The target is the alpha subunit of DNA-directed RNA polymerase from Araneoidea, a group of spiders. The sequence used here may be just one domain of it.

Target sequence: MRNLVLTRNDKLCFSIEELPTCEGNVKPKEAEKRNVGFVCYRMNDPESKHLLINASKRVLTELESLDRDFTEIVEVAKRC

The binder is a helical minibinder of 77 residues, starting from this sequence: SAEELEEEAREAVRHAVAQLQDQLYRARNRRDMRRALGVVFFYEEELPPYIAIVRRKDPALAAELDRVIAEIRRRAQ

In silico complex, binder last:
Amino acid sequence: MRNLVLTRNDKLCFSIEELPTCEGNVKPKEAEKRNVGFVCYRMNDPESKHLLINASKRVLTELESLDRDFTEIVEVAKRC
Amino acid sequence: SAEELEEEAREAVRHAVAQLQDQLYRARNRRDMRRALGVVFFYEEELPPYIAIVRRKDPALAAELDRVIAEIRRRAQ
């Protein structure tokens, strides 16, 4: 389980929920599509650095309480 | 302690590799790869202290990061 990070419009965006992933960085054998909300921060925002470092370590539950900036259909791991 | 910082650096780099590998798996086209390259730029700007530690203490993990970054750059062209 991990928050997805991506860039959009020169901002760093984090999924508001943890998404299923495969342990050991392996490609999932089966994936499904899920509509996922994201919260975005400007690249020079101090919060971007904090979130990037913490999103790489653990779930950021504080993101779930925020109004999302957009949603996007992403593929999430179903079976590894 | 130095051991705690070393483990923290490994964790941060390990998670960055996993995040970038997810970007590679998800990418459908060059646009997706350019978005992944944007995430690479953030890691390269924000993780240098951790990356420096990992290059010295866990060169295999550093090589793994280098490989995934190189592949993203190649596919984003």

The site of interest spans the target's N-terminal loop and strand (R2 to T7), a loop from T21 to P28, a helix from S48 to K57 and a strand from E72 to A77. All structures and outcomes here are computed, so however plausible they seem, none is a measurement.

The starting design has no reliable placement on the target. Mutations always refer to the binder, and each design is built from, and compared with, the best design so far.

## Design 1: E8L, V17E, R26H

These three mutations in the first helix are predicted to be harmful. The binder cannot be placed reliably with or without them, so there are no contacts to explain the result. The starting sequence stays.

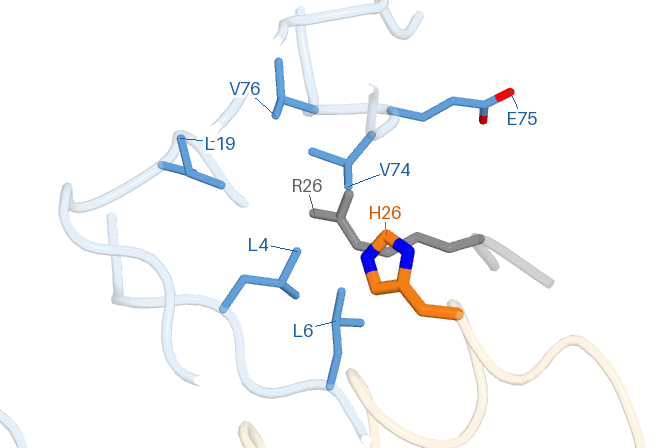
R26H is shown with the old side chain in gray, the new one in orange and target residues, including L4, L6, E75 and V76, in blue. The close-ups each come from a single predicted structure, whose polar contacts are dashed; a bond that most other predictions lack is treated as absent in the text.

## Design 2: Q21N, R26L

With Q21N and R26L, the modelled interaction gets stronger. The binder now has a defined position, with its N21 against the target's N25 and its L26 against the target's E75 and V76. Leucine plausibly suits the nonpolar valine better than a charged arginine does, though either mutation could be responsible. Both are carried forward.

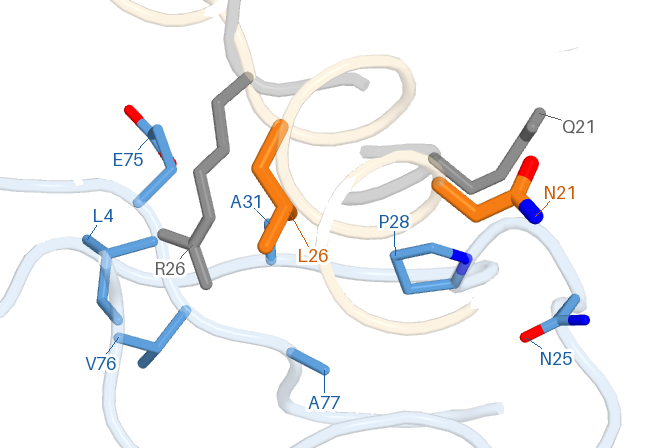
R26L and Q21N are shown with the target's L4, N25, E75 and V76.

## Design 3: Y25W, G38I

Y25W and G38I together are expected to hurt. The binder's Y25 lies along the target's V26, K27 and P28 and hydrogen bonds to the backbone of its N25, while G38 only grazes the target's T7. With both side chains enlarged, the placement becomes unreliable. This design cannot show which is to blame, and neither is kept.

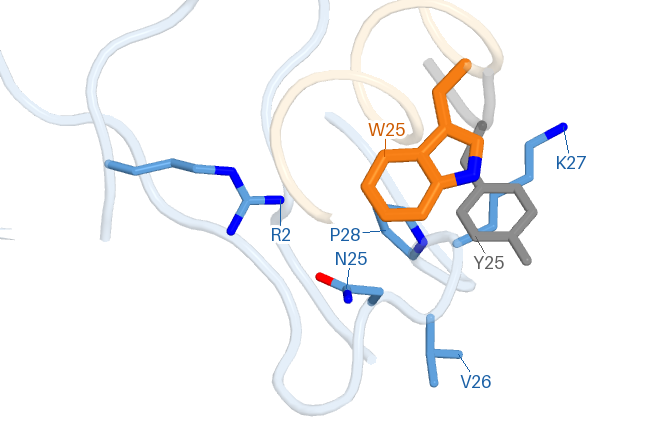
Y25W is shown beside the target's N25, V26, K27 and P28.

## Design 4: V39F

The V39F variant is predicted to bind much worse. Valine, in the second helix, nestles against the target's V5 and L6, whereas with phenylalanine no dependable complex emerges. Both residues are hydrophobic, so the likely problem is that the ring needs more room than this spot offers. Valine stays.

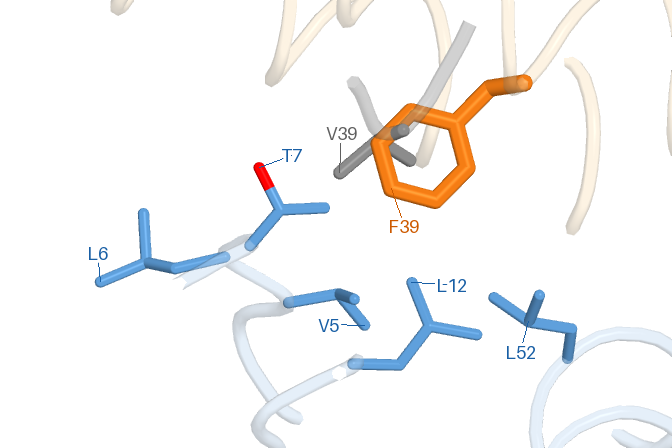
V39F is shown with the target's V5, L6, T7, L12 and L52.

## Design 5: L26I, Y50H

This pair is predicted to be harmful. Isoleucine at 26 meets the target's L4 instead of E75 and V76, and histidine at 50 keeps only a faint touch where tyrosine rested on the target's I53. The binder's R28 also loses a hydrogen bond to the backbone of the target's I73. Either the altered branching or the smaller, more polar ring may spoil the fit, and both are dropped.

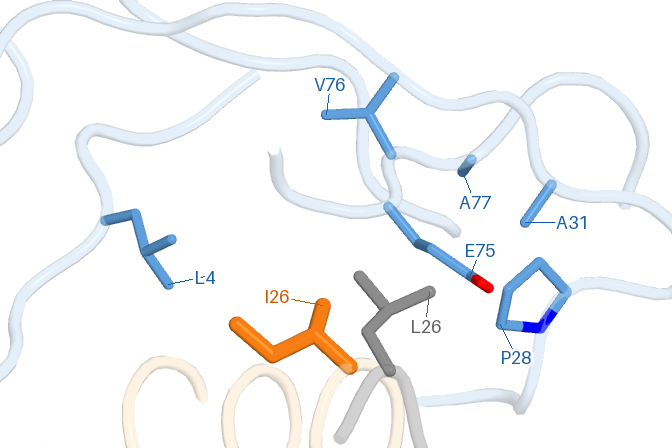
L26I is shown among the target's L4, E75 and V76.

## Design 6: A18G, Y43V

A18G and Y43V are expected to help. Their own contacts do not say why: position 18 still only brushes the target's R2 and N25, and valine at 43 gives up most of tyrosine's contact with the target's L52.

Elsewhere, the binder's A12, Q19 and R35 gain contact with the target's I53, R2 and L6 respectively, although a salt bridge from the binder's E46 to the target's K49 is lost. Smaller side chains may let the helices settle differently. Both mutations are carried forward.

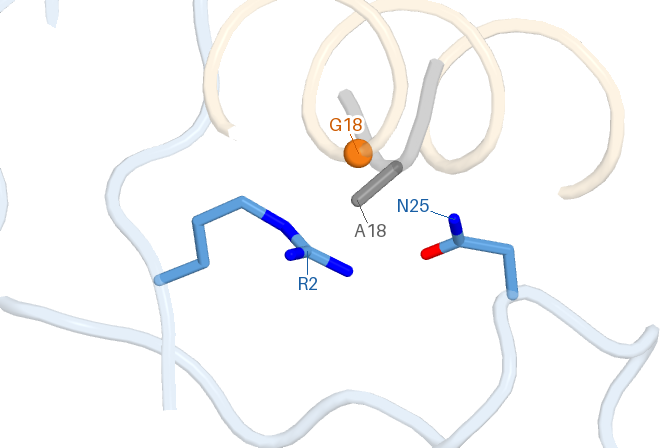
A18G is shown near the target's R2 and N25.

## Design 7: G38I

With G38I alone, the modelled interaction gets much weaker. Glycine sits just within reach of the target's T7, and isoleucine leaves the binder without a trustworthy placement. A light contact need not mean an empty pocket: glycine may be what lets the helix approach so closely. It is retained.

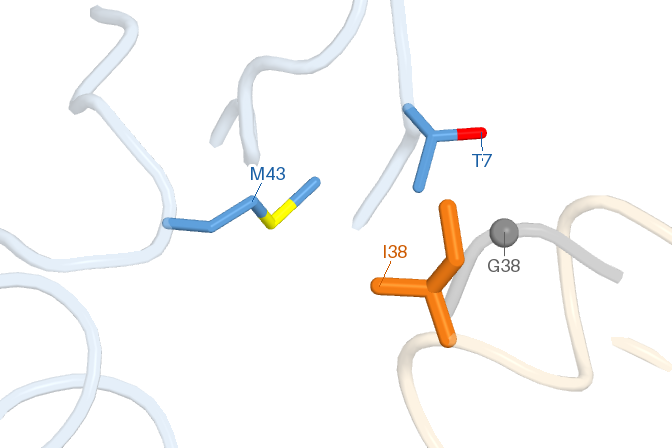
G38I is shown with the target's T7 and M43.

## Design 8: H15V, R35M

The binder carrying H15V and R35M is predicted to bind worse. Valine at 15, like histidine, only skims the target's L52, I53 and S56. Methionine at 35 keeps the contact with the target's L6 and the main-chain hydrogen bonds to its T7, but cannot form arginine's salt bridge to the target's E72. That lost charge pair is a plausible cause, though it is not tested alone. Neither mutation is kept.

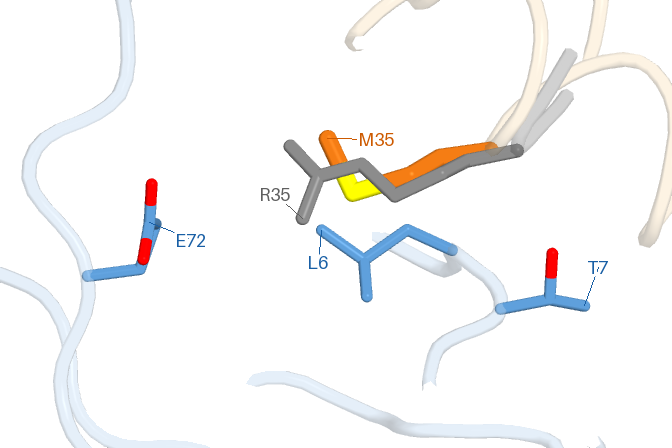
R35M is shown beside the target's L6, T7 and E72.

## Design 9: H15F

H15F is predicted to be very helpful. Where histidine made only glancing contact, phenylalanine settles among the target's R2, V5, L52, A55 and S56, spanning the N-terminal segment and the helix. A large nonpolar ring probably fills this partly hydrophobic hollow better than a smaller, polar one.

The binder's E8 also gains contact with the target's I53 and a salt bridge to its K57, and the binder's D32 no longer sits close to the like-charged target residue E72. This becomes the best design so far.

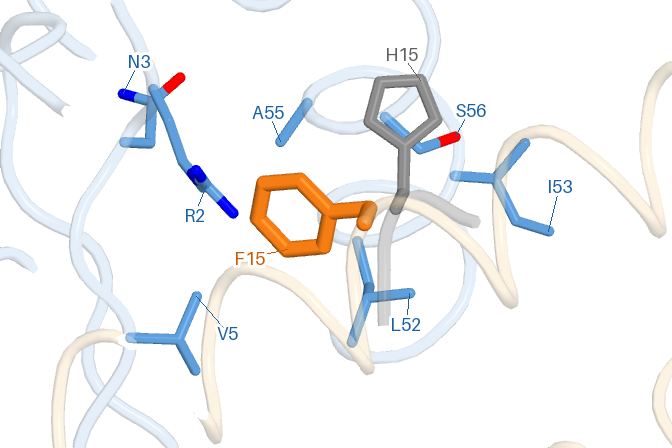
H15F is shown with the target's R2, V5, L52, A55 and S56.

## Design 10: Y25W

On its own, Y25W is predicted to be harmless, with no clear gain. Tryptophan covers the target's loop from N25 to P28 much as tyrosine does, but lacks the hydrogen bond to the N25 backbone. This surface seems to accept different aromatic rings, which also makes G38I the likelier culprit in design 3. Tyrosine stays in the best design so far.

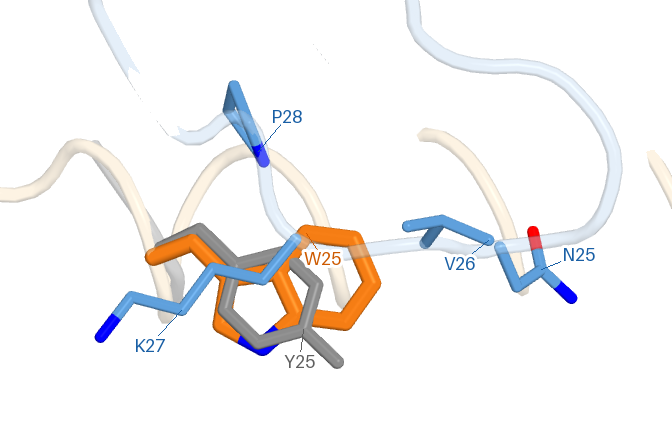
Y25W is shown along the target's N25, V26, K27 and P28.

## Design 11: D22T, E46P

D22T and E46P are expected to hurt considerably. Threonine at 22 loses aspartate's salt bridge to the target's R2 and only grazes its T21. At 46, a hydrogen bond from the binder's main chain to the target's K49 disappears, and proline may also distort the second helix. Either change could account for the decline, and both are discarded.

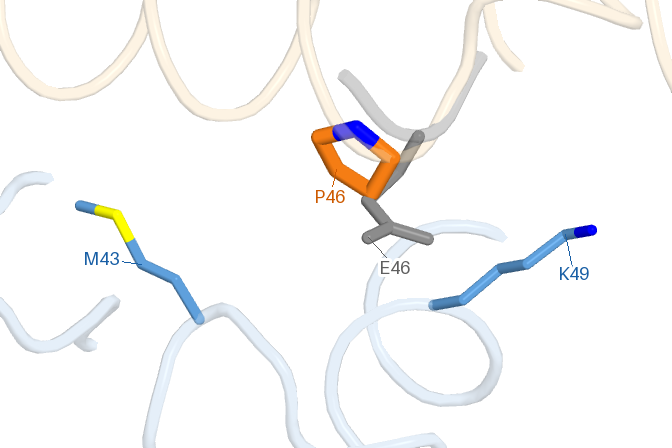
E46P is shown near the target's M43 and K49.

## Design 12: Q19F

The modelled interaction becomes far weaker with Q19F. Glutamine lies against the target's L4 and V5 and hydrogen bonds to the backbone of its N3 and V5. Phenylalanine reaches the target's V5 and L52 but cannot make those bonds, and the binder's F15 loses contact with the target's L52 and S56. Exposed backbone probably needs a polar partner here, and the two rings may compete for space. Glutamine is retained.

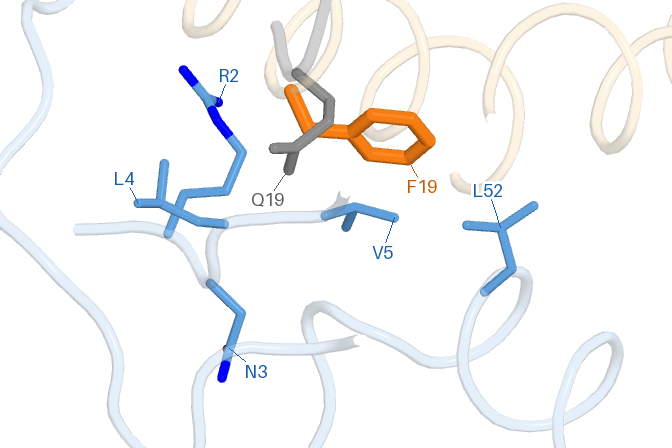
Q19F is shown with the target's N3, L4, V5 and L52.

## Design 13: F15S

F15S is predicted to be very harmful. Serine hydrogen bonds to the backbone of the target's L52 and I53, but gives up the ring's broad contact, and the binder's E8 loses its hold on the target's I53 and K57. New hydrogen bonds apparently cannot make up for emptying the hollow, so phenylalanine stays.

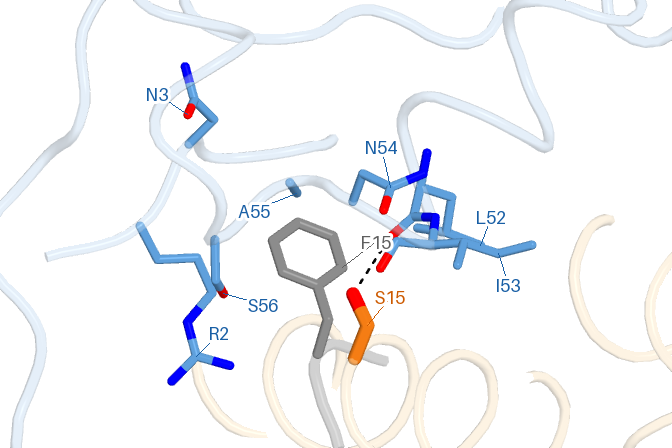
F15S is shown among the target's R2, L52, I53, A55 and S56.

## Design 14: D22P

With D22P, the binder is predicted to bind far worse. The salt bridge to the target's R2 gives way to faint contact with its R2 and T21, and the binder's E8 again parts from the target's I53 and K57. Proline removes a charge and is also likely to strain the first helix, two effects that cannot be separated here. Aspartate is kept.

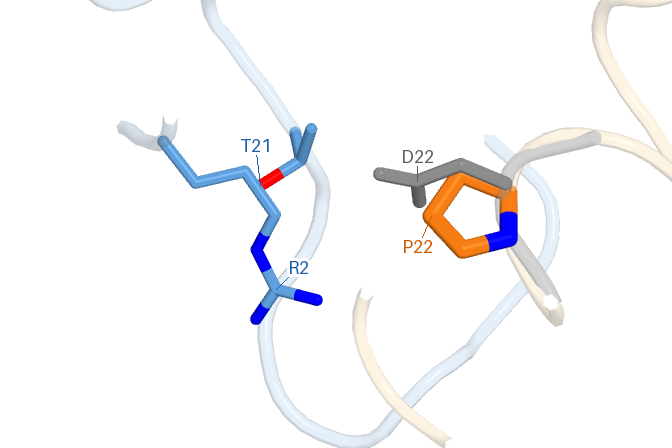
D22P is shown beside the target's R2 and T21.

## Design 15: Q19N, Y25F, F42Y

Together, these three mutations are predicted to be helpful. The shorter asparagine at 19 keeps the hydrogen bond to the backbone of the target's V5, though not the one to N3. Phenylalanine at 25 covers the target's N25 to P28 loop without a hydroxyl. Tyrosine at 42 stays against the target's L12, M43, S48 and L52 and adds a hydrogen bond to the backbone of its K49.

The binder's F15, D22 and Q23 also gain contact with the target's N3, T21 and L4 respectively. Each mutation preserves its position's general chemistry, and none can be credited alone. All three are carried forward.

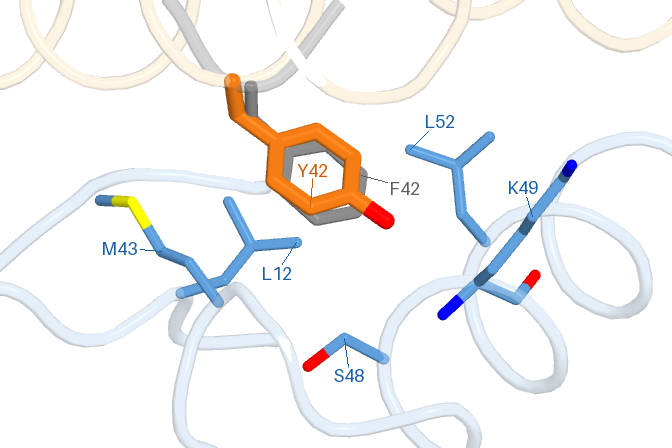
F42Y is shown with the target's L12, M43, S48, K49 and L52.

## Design 16: R28K, G38I, E46A

This combination is expected to hurt a great deal. In the binder's loop, lysine at 28 makes no steady contact, whereas arginine leaned on the target's E75. Isoleucine at 38 presses against the target's T7 and M43, and alanine at 46 meets its K49, both closer contacts than before. However, the binder's E8 loses the target's I53, and F15 loses the target's S56. G38I is suspect given design 7, but the others may contribute. None is kept.

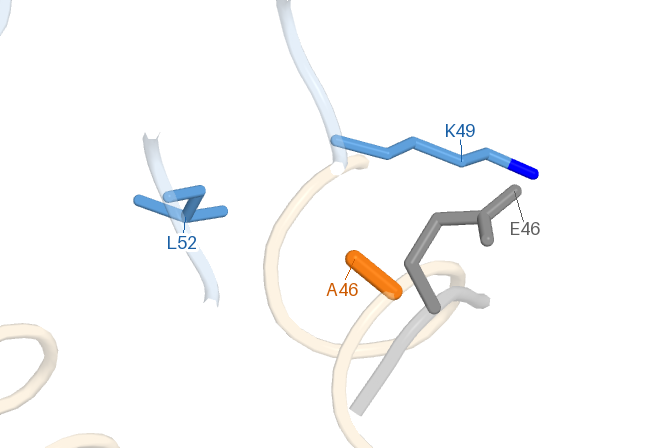
E46A is shown near the target's K49 and L52, with the old binder laid onto the new pose.

## Design 17: G38I

G38I by itself, in the current background, is predicted to be harmful. This time the complex holds its shape well enough to show isoleucine against the target's T7, where glycine lightly touched T7 and M43. Meanwhile the binder's D22, Q23 and L26 lose contact with the target's T21, L4 and V76 respectively. Despite some gains elsewhere, the added bulk seems to shift the binder into a poorer fit. Glycine remains.

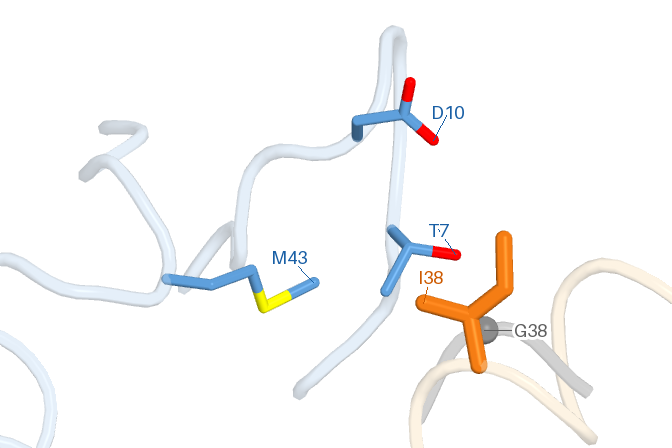
G38I is shown with the target's T7, D10 and M43.

## Design 18: F15I, D22E, E64D

The modelled interaction is much weaker with these mutations. Isoleucine at 15 only skims the target's L52, I53 and A55, suggesting that hydrophobicity without the ring's reach is not enough. Glutamate at 22 keeps the negative charge and the contact with the target's T21, yet loses the salt bridge to its R2. In the third helix, aspartate at 64 gives up a marginal contact with the target's N25. The first two changes look more consequential, but all three are dropped.

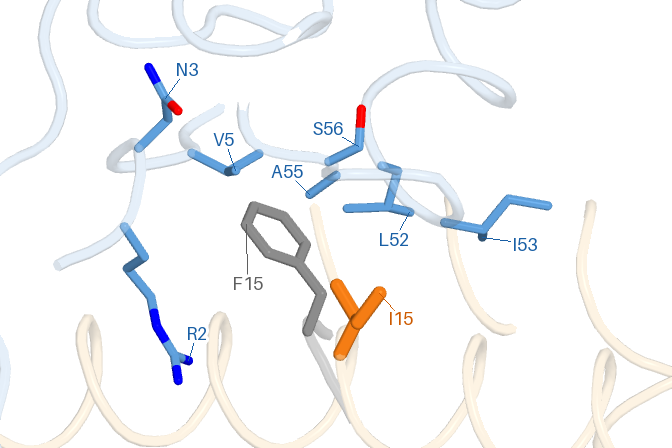
F15I is shown among the target's R2, V5, L52, I53, A55 and S56.

## Design 19: Q23R, R28Q

The Q23R and R28Q variant is predicted to bind much worse. Arginine at 23 still lies against the target's L4 but loses glutamine's hydrogen bond to the backbone of its V5. Glutamine at 28 still touches the target's E75 but brings no positive charge to that acidic residue. Either loss could matter, and neither mutation is kept.

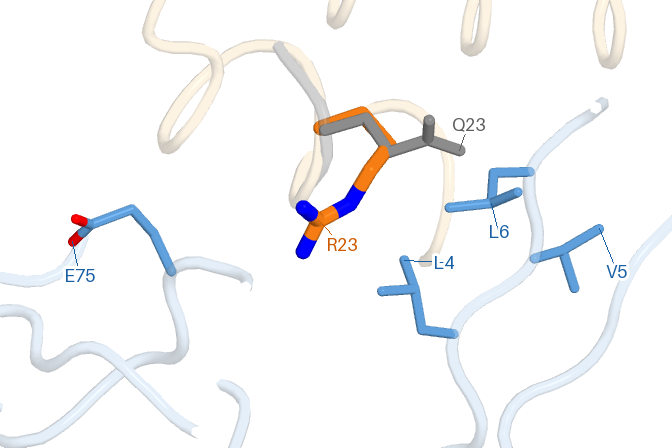
Q23R is shown with the target's L4, V5, L6 and E75.

## What the predictions favor

The best design overall is design 15, which carries H15F, A18G, Q19N, Q21N, Y25F, R26L, F42Y and Y43V. It has a confidently modelled interface and is predicted to bind far better than the start.

Final sequence: SAEELEEEAREAVRFAVGNLNDQLFLARNRRDMRRALGVVFYVEEELPPYIAIVRRKDPALAAELDRVIAEIRRRAQ

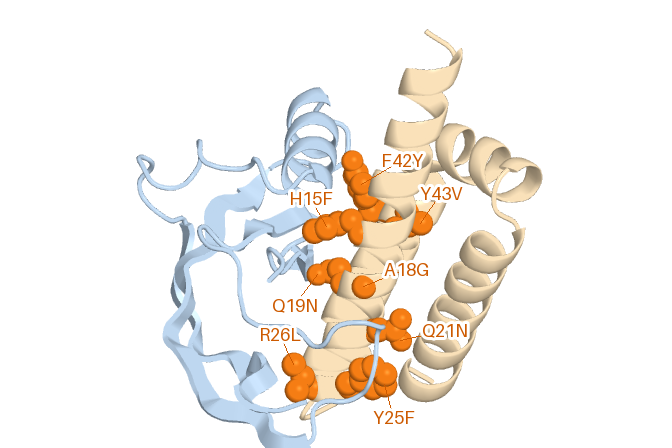
The whole final complex is shown with the target in pale blue, the binder in pale orange and the side chains that differ from the start as orange spheres.

The predictions most clearly favor phenylalanine at binder position 15, between the target's N-terminal segment and its helix. They also favor an aromatic ring at 25 over the target's N25 to P28 loop, and a compact valine at 39 against its V5 and L6. With less direct evidence, they support leucine at 26 by the target's V76, and tyrosines at 42 and 50 along the target's helix.

Polar side chains complete the modelled interface. Amides at binder positions 19 and 23 hydrogen bond to the backbone of the target's V5. The binder's E8 and D22 pair with the target's K57 and R2, while its R31 and R35 pair with the target's E72 and its R28 rests against the target's E75.

The predictions argue against bulk in place of the binder's G38 or V39, a ring at 19, smaller side chains at 15 and proline within the contacting helices. They also discourage trading away backbone hydrogen bonds or well-placed charges merely to add nonpolar contact.